Side-chain swaps in a nanobody against a Moraxellaceae nucleotidyl transferase domain protein

The target was a nucleotidyl transferase domain-containing protein from Moraxellaceae, possibly represented here by just one domain.

Target sequence: MNIVIPMAGAGSRFSKAGFKIPKPLIDVQGKPMYQWATNSLPLEYASRLIFILREDAFTEQIIEDIHKTYGMFEPRIKILENLTRGQAETVYLARDMMDLNQPTLIHNADTAFQSMEMPDEDVFGGLVVFESALNDARWSFARTHDDQPDRVVEVREKQIISRLASTGTYYFSDTAWMLYSIKHSLMNDITEQGEFYIAPLYNRAIENGHYIQCLNCEHFTCLGTPEELESALPRMPLLMNSQITQIAV

Starting nanobody: QLQLVESGGGLVQPGGSLRLSCEASGFRGKYVTDGWYRQAPGKQRELVAFIKSRDRTNYADSVKGRFTISRDNAKNTVYLQMNSLRPEDTAIYYCAKSRMGWRTRFEEGYDYWGKGTPVTVSS

Here is the predicted structure of the unmutated complex.
């Protein structure tokens, strides 16, 4: 599959907190933040590992770290000149690096988990979720079918329609459809609060009768703000086995 | 270490029923796919059924409506209820586990296999 790690954001909350380095390179217990996020994913299934960077003073350092750490996956690196209006636009601008004959998995560079469930091969897409705290509206939320509890029937950005919140990890079995759907959003200015999100694309698939699977993860951990990073530190030891290697060695 | 032990096989008459069990020991994952496969003499091993998270199930066409896969996570046990058994169901039945749940319609999608339990449907 294509595994896509968007890392082209501004990192404004960290820069406002006095951090002088780009968010992906912020050290988290001896590893850059983006490595914790990347190592959460099933990299053994990657036919293409794609990192999306923004041009800045640290781009060469990030490129060197990617090749040193993930060189065995022959990583592809897309460099953007400008900030985008959201992750969907960021992913679309890297479309030339994707194999259209392969499914696509997209994951945020500022979130981590120990493990994720892989989708069934006959579903159109998959959304990785965790159980949210009550009254925490900052997520994308998924509602499932009453009789098919793995089947997503509605997705809402920043609206608490369930306890099932997105980790920011998105699977699409049809990469060409995903890219076309993003392009449609870009051309028609279909945004949420001025940003192009990926999660709303699932509503389009659902309206067309497509099956979107709800996927579980273990030990979901946010690293995306200075406050989240500080709160995450006690949980980082649980992520040391984020790849599935914990059966009897 | 992970071990999978099948039980509940044996000899049964056509139209009869059996319940197979697969008990796992040494396993710690929550979100695995459990599968049942069977191999008749001189044939390739074939999918019977699998169960994923949130009770997502899949069955081979030859067993739909006759067989039911289920699991008890508290007992770390997977079941195959086999009803309306036919001579064509005669095989060695294997349980299997997939840590990732990728390509679970195929044998290569499963990381761990039991030793099998024989089932014979004969008058």
């Amino acid at each position: 599959m294509n595994i896509v790690i968007p890392m082209a954001g501004a990192g404004s909350r960290f820069s406002k907190a006095g951090f002088k380095i780009p968010k992906p390179l912020i050290d988290v217990q001896g590893k850059p933040m983006y490595q914790w996020a990347t190592n959460s994913l099933p990299l053994e299934y990657a036919s293409r590992l794609i990192f999306i960077l923004r041009e800045d003073a640290f781009t060469e350092q990030i490129i060197e770290d990617i090749h040193k750490t993930y060189g065995m996956f022959e990583p592809r690196i897309k460099i953007l000149e400008n900030l985008t209006r959201g992750q969907a636009e960021t992913v679309y601008l890297a479309r030339d690096m994707m194999d259209l004959n392969q499914p696509t998995l997209i994951h945020n560079a500022d979130t981590a988990f120990q493990s994720m469930e892989m989708p069934d091969e006959d579903v159109f897409g998959g959304l990785v979720v965790f159980e949210s705290a009550l009254n925490d509206a900052r997520w994308s939320f998924a509602r499932t079918h009453d009789d098919q509890p793995d089947r997503v029937v509605e997705v809402r950005e920043k609206q608490i329609i369930s306890r099932l919140a997105s980790t920011g990890t998105y699977y699409f079995s049809d990469t060409a459809w995903m890219l076309y759907s993003i392009k449609h959003s870009l051309m028609n200015d279909i945004t949420e609060q001025g940003e192009f999100y990926i999660a709303p694309l699932y509503n389009r698939a659902i309206e067309n009768g497509h099956y979107i699977q709800c996927l579980n993860c273990e030990h979901f951990t946010c690293l995306g703000t200075p406050e989240e990073l500080e709160s995450a530190l006690p949980r980082m030891p649980l992520l040391m086995n984020s790849q599935i290697t914990q059966i009897a060695v | 270490q992970l071990q999978l032990v099948e039980s509940g096989g044996g000899l049964v008459q056509p139209g009869g029923s059996l319940r197979l069990s697969c008990e796992a020991s040494g396993f710690r994952g929550k979100y695995v796919t459990d599968g049942w496969y069977r191999q008749a003499p001189g044939k390739q091993r074939e999918l019977v059924a699998f169960i994923k998270s949130r009770d997502r199930t899949n069955y081979a066409d030859s067993v739909k409506g006759r067989f039911t896969i289920s699991r008890d996570n508290a007992k770390n046990t997977v079941y195959l209820q086999m009803n309306s058994l036919r001579p064509e169901d005669t095989a060695i039945y294997y349980c299997a586990k997939s840590r990732m749940g990728w390509r679970t319609r195929f044998e290569e999608g499963y990381d761990y296999w039991g030793k099998g339990t024989p089932v014979t449907v004969s008058s």

The site combined a helical patch around target E44 and Y45, an acidic loop from S115 to V123, and loop residues including D150, N216 and E218. Numbering was sequential along each chain, with no antibody scheme applied.

All structures and outcomes were computed rather than measured, each swap being judged by how a structure prediction model rated the interface. A script chose the swaps and applied them to the template, meaning the best design so far.

1. The swap R105Y replaced a CDR3 arginine that formed salt bridges with target E121 and D122 and a backbone hydrogen bond to E121. It was predicted to weaken binding greatly. The model found no reliable placement for the variant, probably because neutral tyrosine could not pair with the loop's negative charges.

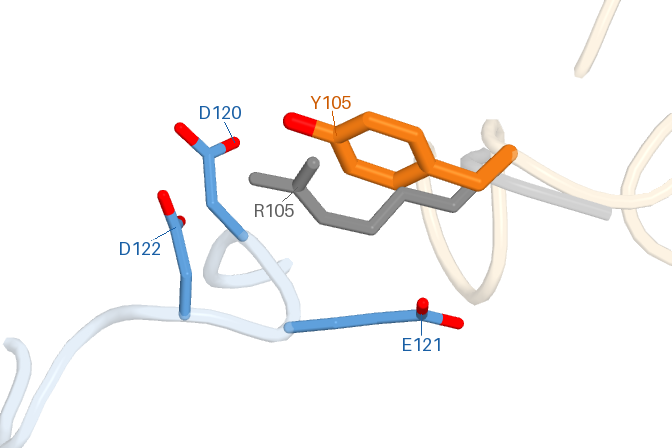
R105Y is shown near target D120, E121 and D122, with the old side chain gray, the new one orange and target residues blue. Dashes in these pictures mark polar contacts in a single prediction; the discussion ignores those that don't recur across predictions.

2. M100W and W102F were made together in CDR3, where M100 lay against target P42, Y45 and M118, and W102 against a patch including Y45, P103, M118 and Y171. The pair came out far behind in the prediction, with no dependable binding mode. This largely hydrophobic surface seemed sensitive to side-chain shape, though neither swap could be blamed alone.

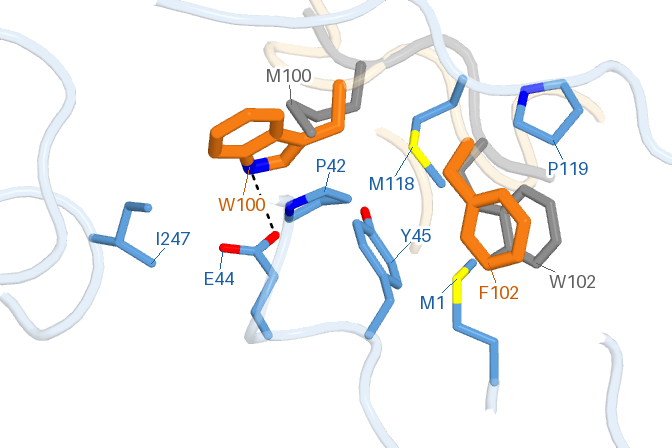
M100W and W102F are shown with target P42, Y45, M118 and P119.

3. R99K exchanged a CDR3 arginine resting on target I247 for lysine. The predicted effect was positive, and the variant became the template. K99 only grazed target Q246, and binder F27 and Y112 left I247, while binder R54, R56 and R103 gained contacts with target L164, Q213 and E121, respectively. The benefit may have come from this adjustment across the interface.

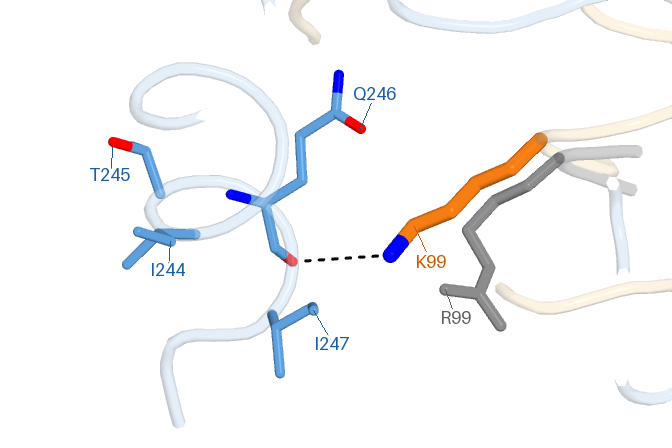
R99K is shown beside target I244 through I247.

4. S53T and R54W altered CDR2, where S53 hydrogen-bonded to target E117, and R54 lay along target P149, D150, L164 and C214 while hydrogen-bonding to N216. By the model, the variant was far less likely to bind. Its placement was uncertain, perhaps because a rigid indole could not follow arginine's path, or because threonine's extra methyl crowded the site.

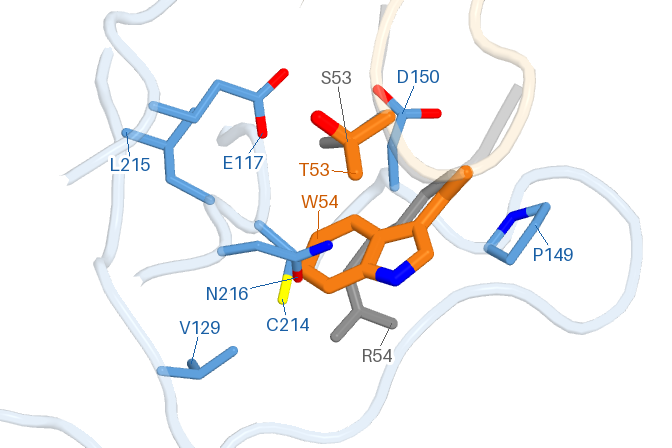
S53T and R54W are overlaid on the template's pose near target E117, D150 and N216.

5. F106D put aspartate in place of a CDR3 phenylalanine that only brushed target E121. The swap was predicted to be advantageous and was carried forward. D106 sat near the similarly charged E121, normally an unfavorable arrangement, so the contacts did not explain the gain.

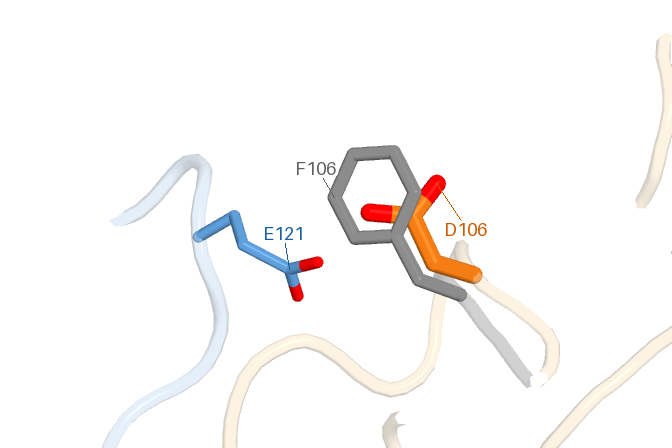
F106D is shown next to target E121.

6. R105S shortened the arginine that now paired with target D120 and D122 and still made its backbone hydrogen bond to E121. The predicted effect was strongly negative, and no convincing complex emerged. With both serine and tyrosine faring poorly, the position appeared to need a long, positively charged side chain.

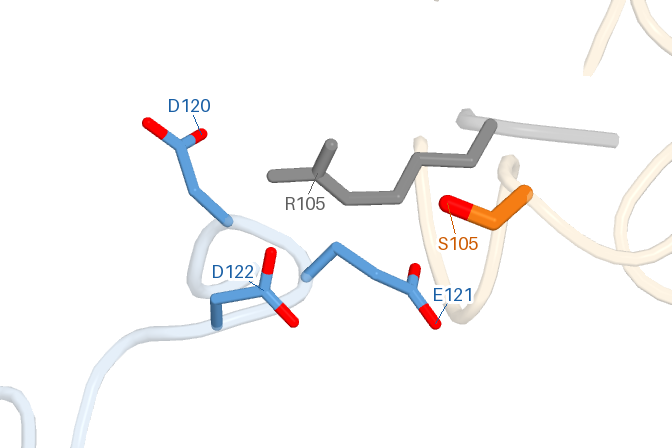
R105S is shown with target D120, E121 and D122.

7. M100F was combined with W102P. M100 had touched target P42 and Y45 and shared a backbone hydrogen bond with M118, while W102 had contacted target M1, Y45, M118 and P119. The combination was predicted to be highly damaging, and the model could not settle on a pose. Proline removed a broad ring and may have distorted CDR3, but this trial did not separate the swaps.

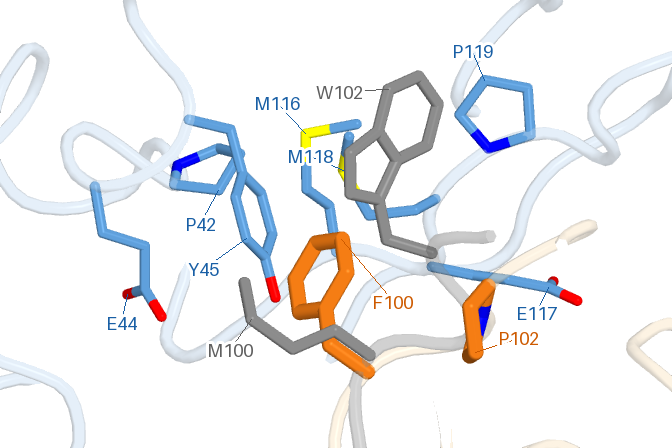
M100F and W102P are overlaid on the template's pose near target P42, Y45 and M118.

8. K30R changed a CDR1 lysine salt-bridged to target E218, and M100W enlarged the methionine on target P42 and Y45. The variant fell far behind the template in the prediction. R30 kept the salt bridge, and W100 added contacts with target S40, L41 and M116 and a hydrogen bond to E44. However, the nanobody shifted, losing the backbone hydrogen bond from its S53 to target E117 and the contact of its R54 with P149. Tryptophan's bulk may have pushed CDR2 out of position, although K30R could have contributed.

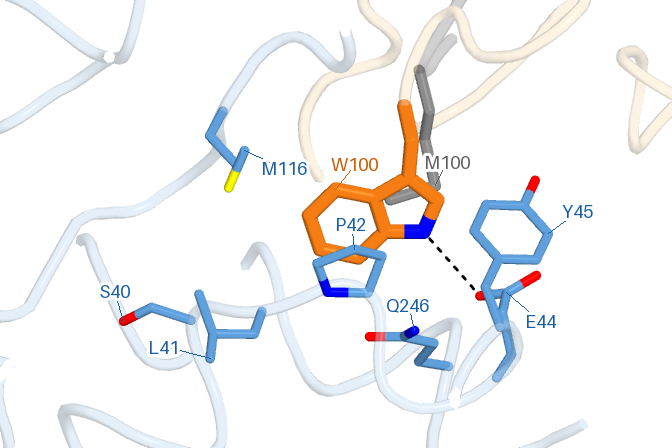
M100W is shown among target S40, L41, P42, E44, Y45 and M116.

9. V32A trimmed a CDR1 valine touching target E117, while M100F replaced the methionine on target P42 and Y45. Together they were predicted to strengthen binding, and both entered the template. A32 still touched E117, and F100 kept methionine's contacts while reaching target M116. Binder W102 traded target P119 for P103, binder R56 left Y211, and binder D111 came near the like-charged E44. Phenylalanine plausibly filled the patch without tryptophan's bulk, but its share of the gain was not isolated. Its acceptance here suggested that proline had been the main problem in trial 7.

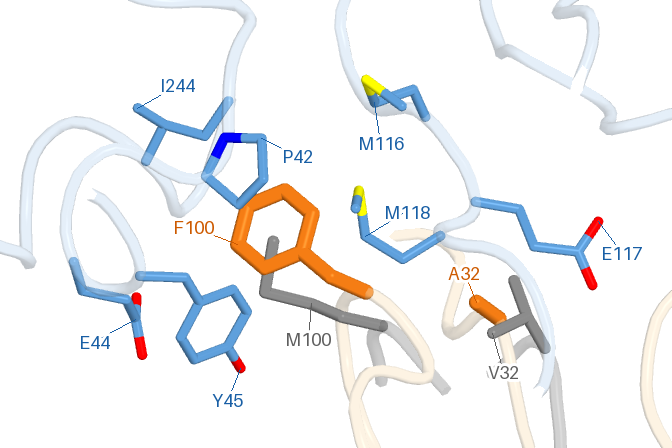
M100F and V32A are shown with target P42, Y45, M116 and E117.

10. R54K substituted lysine for the CDR2 arginine that hydrogen-bonded to target N216 and rested on P149, D150, L164 and C214. Predicted binding weakened sharply, and the variant had no well-defined position. Since the charge was preserved, arginine's reach and flat, hydrogen-bonding guanidinium group probably mattered.

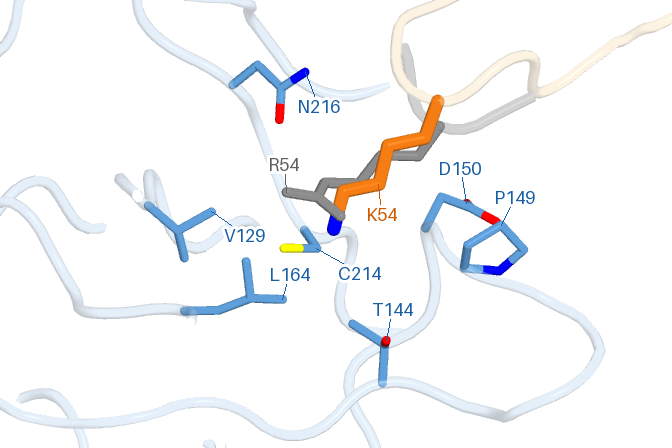
R54K is overlaid on the template's pose near target P149, D150, L164, C214 and N216.

11. W102G removed the CDR3 side chain nestled against target Y45, P103, M118 and Y171. The model rated the variant much less likely to bind and could not place it reliably. Glycine presumably left the hydrophobic patch uncovered and loosened the loop, consistent with the earlier paired swaps that removed W102.

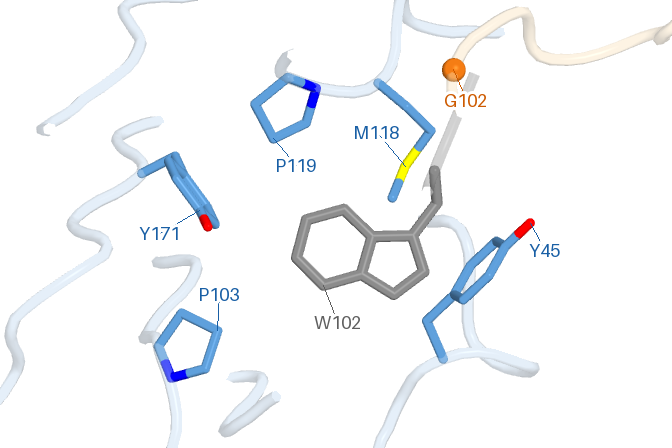
W102G is shown with target Y45, P103, M118 and Y171.

12. K99E reversed the charge of a lysine in light contact with target M116, S242, Q243 and I244. The swap was predicted to be very damaging. E99 made no lasting contact and the nanobody moved: its Y31 settled on target S115, M116 and E117, while its A32, F50 and S53 lost interactions with E117 or D120. Repulsion from the acidic site was a plausible cause.

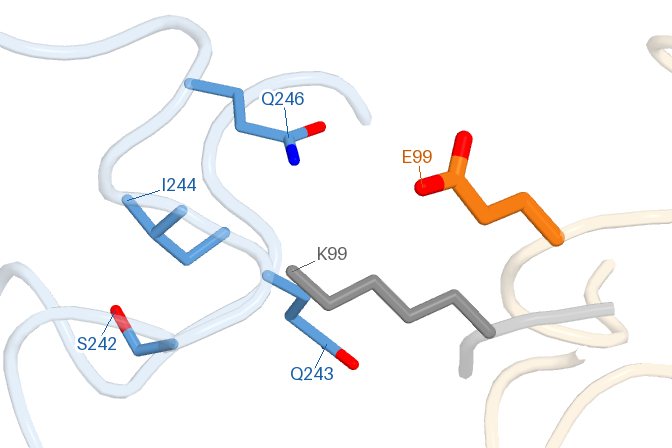
K99E is shown near target S242, Q243, I244 and Q246.

13. K52D placed aspartate where a CDR2 lysine had leaned on target D120. It came out far behind in the prediction, without a trustworthy pose. A carboxylate facing D120 would likely have been repelled, and the lysine's long side chain was lost as well.

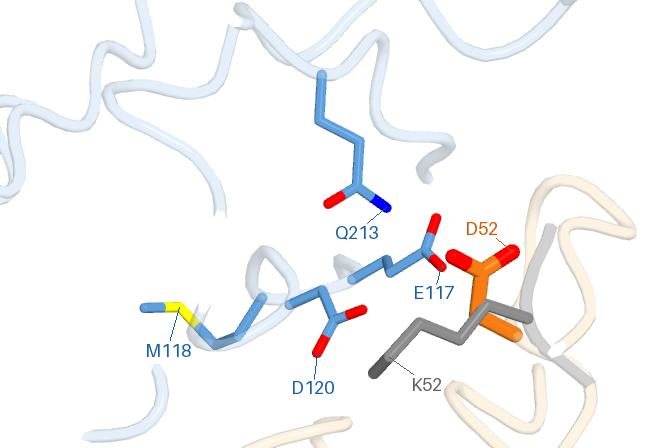
K52D is overlaid on the template's pose near target E117, M118, D120 and Q213.

14. R56Y and R105Y replaced arginines that both formed salt bridges with target D120 and D122, with R56 also bridging to D150. The predicted effect was large and negative. No clear binding mode remained, probably because the charge pairing was gone. R105Y had already fared badly alone, so the cost of R56Y stayed unknown.

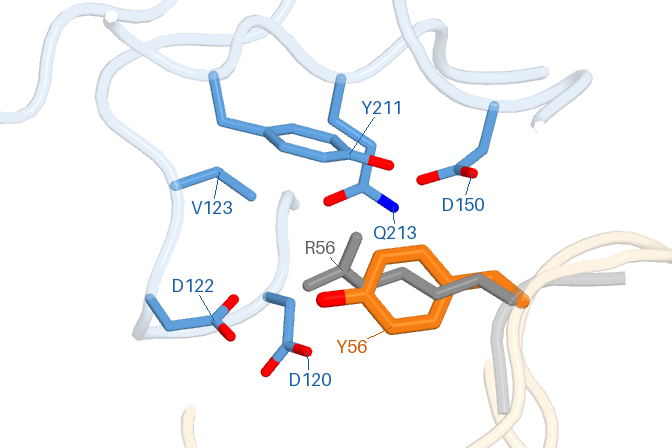
R56Y is overlaid on the template's pose near target D120, D122 and D150.

15. F27L changed a CDR1 residue with no persistent target contact, and K99R restored arginine where lysine skimmed target M116 and S242 through I244. The pair was predicted to be tolerated, ranking about level with the template, which was retained. L27 also lacked a stable contact, while R99 formed a salt bridge with target E44 for no net gain. Lysine's advantage in trial 3 may have depended on the surrounding sequence, or F27L may have offset its loss.

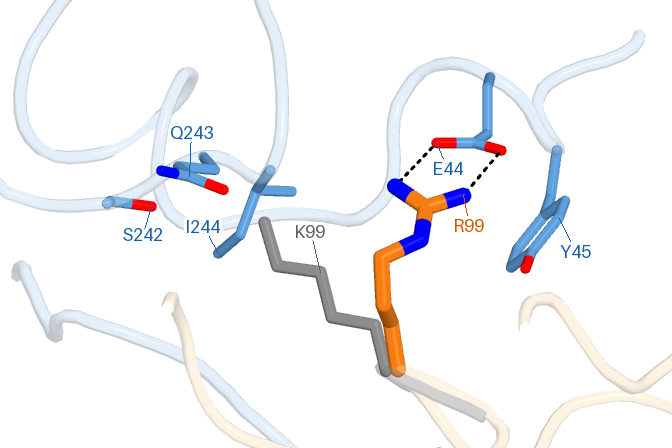
K99R is shown with target E44, Y45 and S242 through I244.

16. R54W, now alone, replaced the arginine spanning target P149, D150, L164, C214 and N216. It was predicted to weaken binding severely, and the model gave no credible placement. Tryptophan apparently could not reproduce arginine's fit and hydrogen bonding. This swap could account for the result of trial 4, leaving the effect of S53T unresolved.

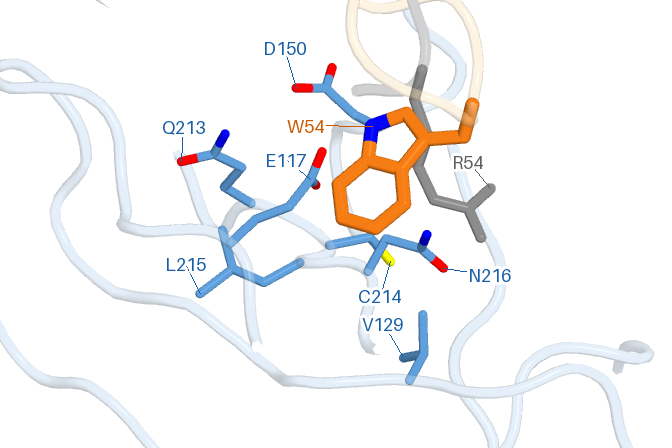
R54W is shown near target V129, D150, C214 and N216.

The best design of the series was the template from trial 9, carrying V32A, R99K, M100F and F106D. It came out far ahead of the start in the prediction, and its interface was modelled with moderate confidence.

Final nanobody: QLQLVESGGGLVQPGGSLRLSCEASGFRGKYATDGWYRQAPGKQRELVAFIKSRDRTNYADSVKGRFTISRDNAKNTVYLQMNSLRPEDTAIYYCAKSKFGWRTRDEEGYDYWGKGTPVTVSS

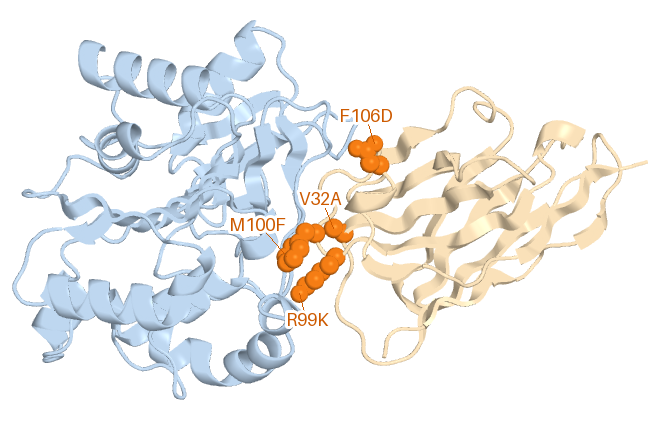
The final complex is shown with the target pale blue, the binder pale orange and the side chains changed by V32A, R99K, M100F and F106D as orange spheres.

Overall, the predictions favored a binder that met the target's acidic loop with positive charge and covered the neighboring hydrophobic patch with aromatic rings. On the charged side, they favored arginine at binder position 105 and lysine at 52, facing target D120 through D122. Binder R56 added salt bridges there but was never varied alone. Position 54 called specifically for arginine, reaching target N216, and even lysine was no substitute. On the patch around target Y45 and M118, the preferred pair was tryptophan at 102 and phenylalanine at 100, the latter gained together with alanine at 32.

The edges allowed more freedom: binder position 99 accepted lysine or arginine, and 106 did better with aspartate than phenylalanine, for no evident reason. The predictions argued against acidic residues at 52 or 99, against replacing R54, W102 or R105, and, on the evidence of paired swaps only, against tryptophan at 100.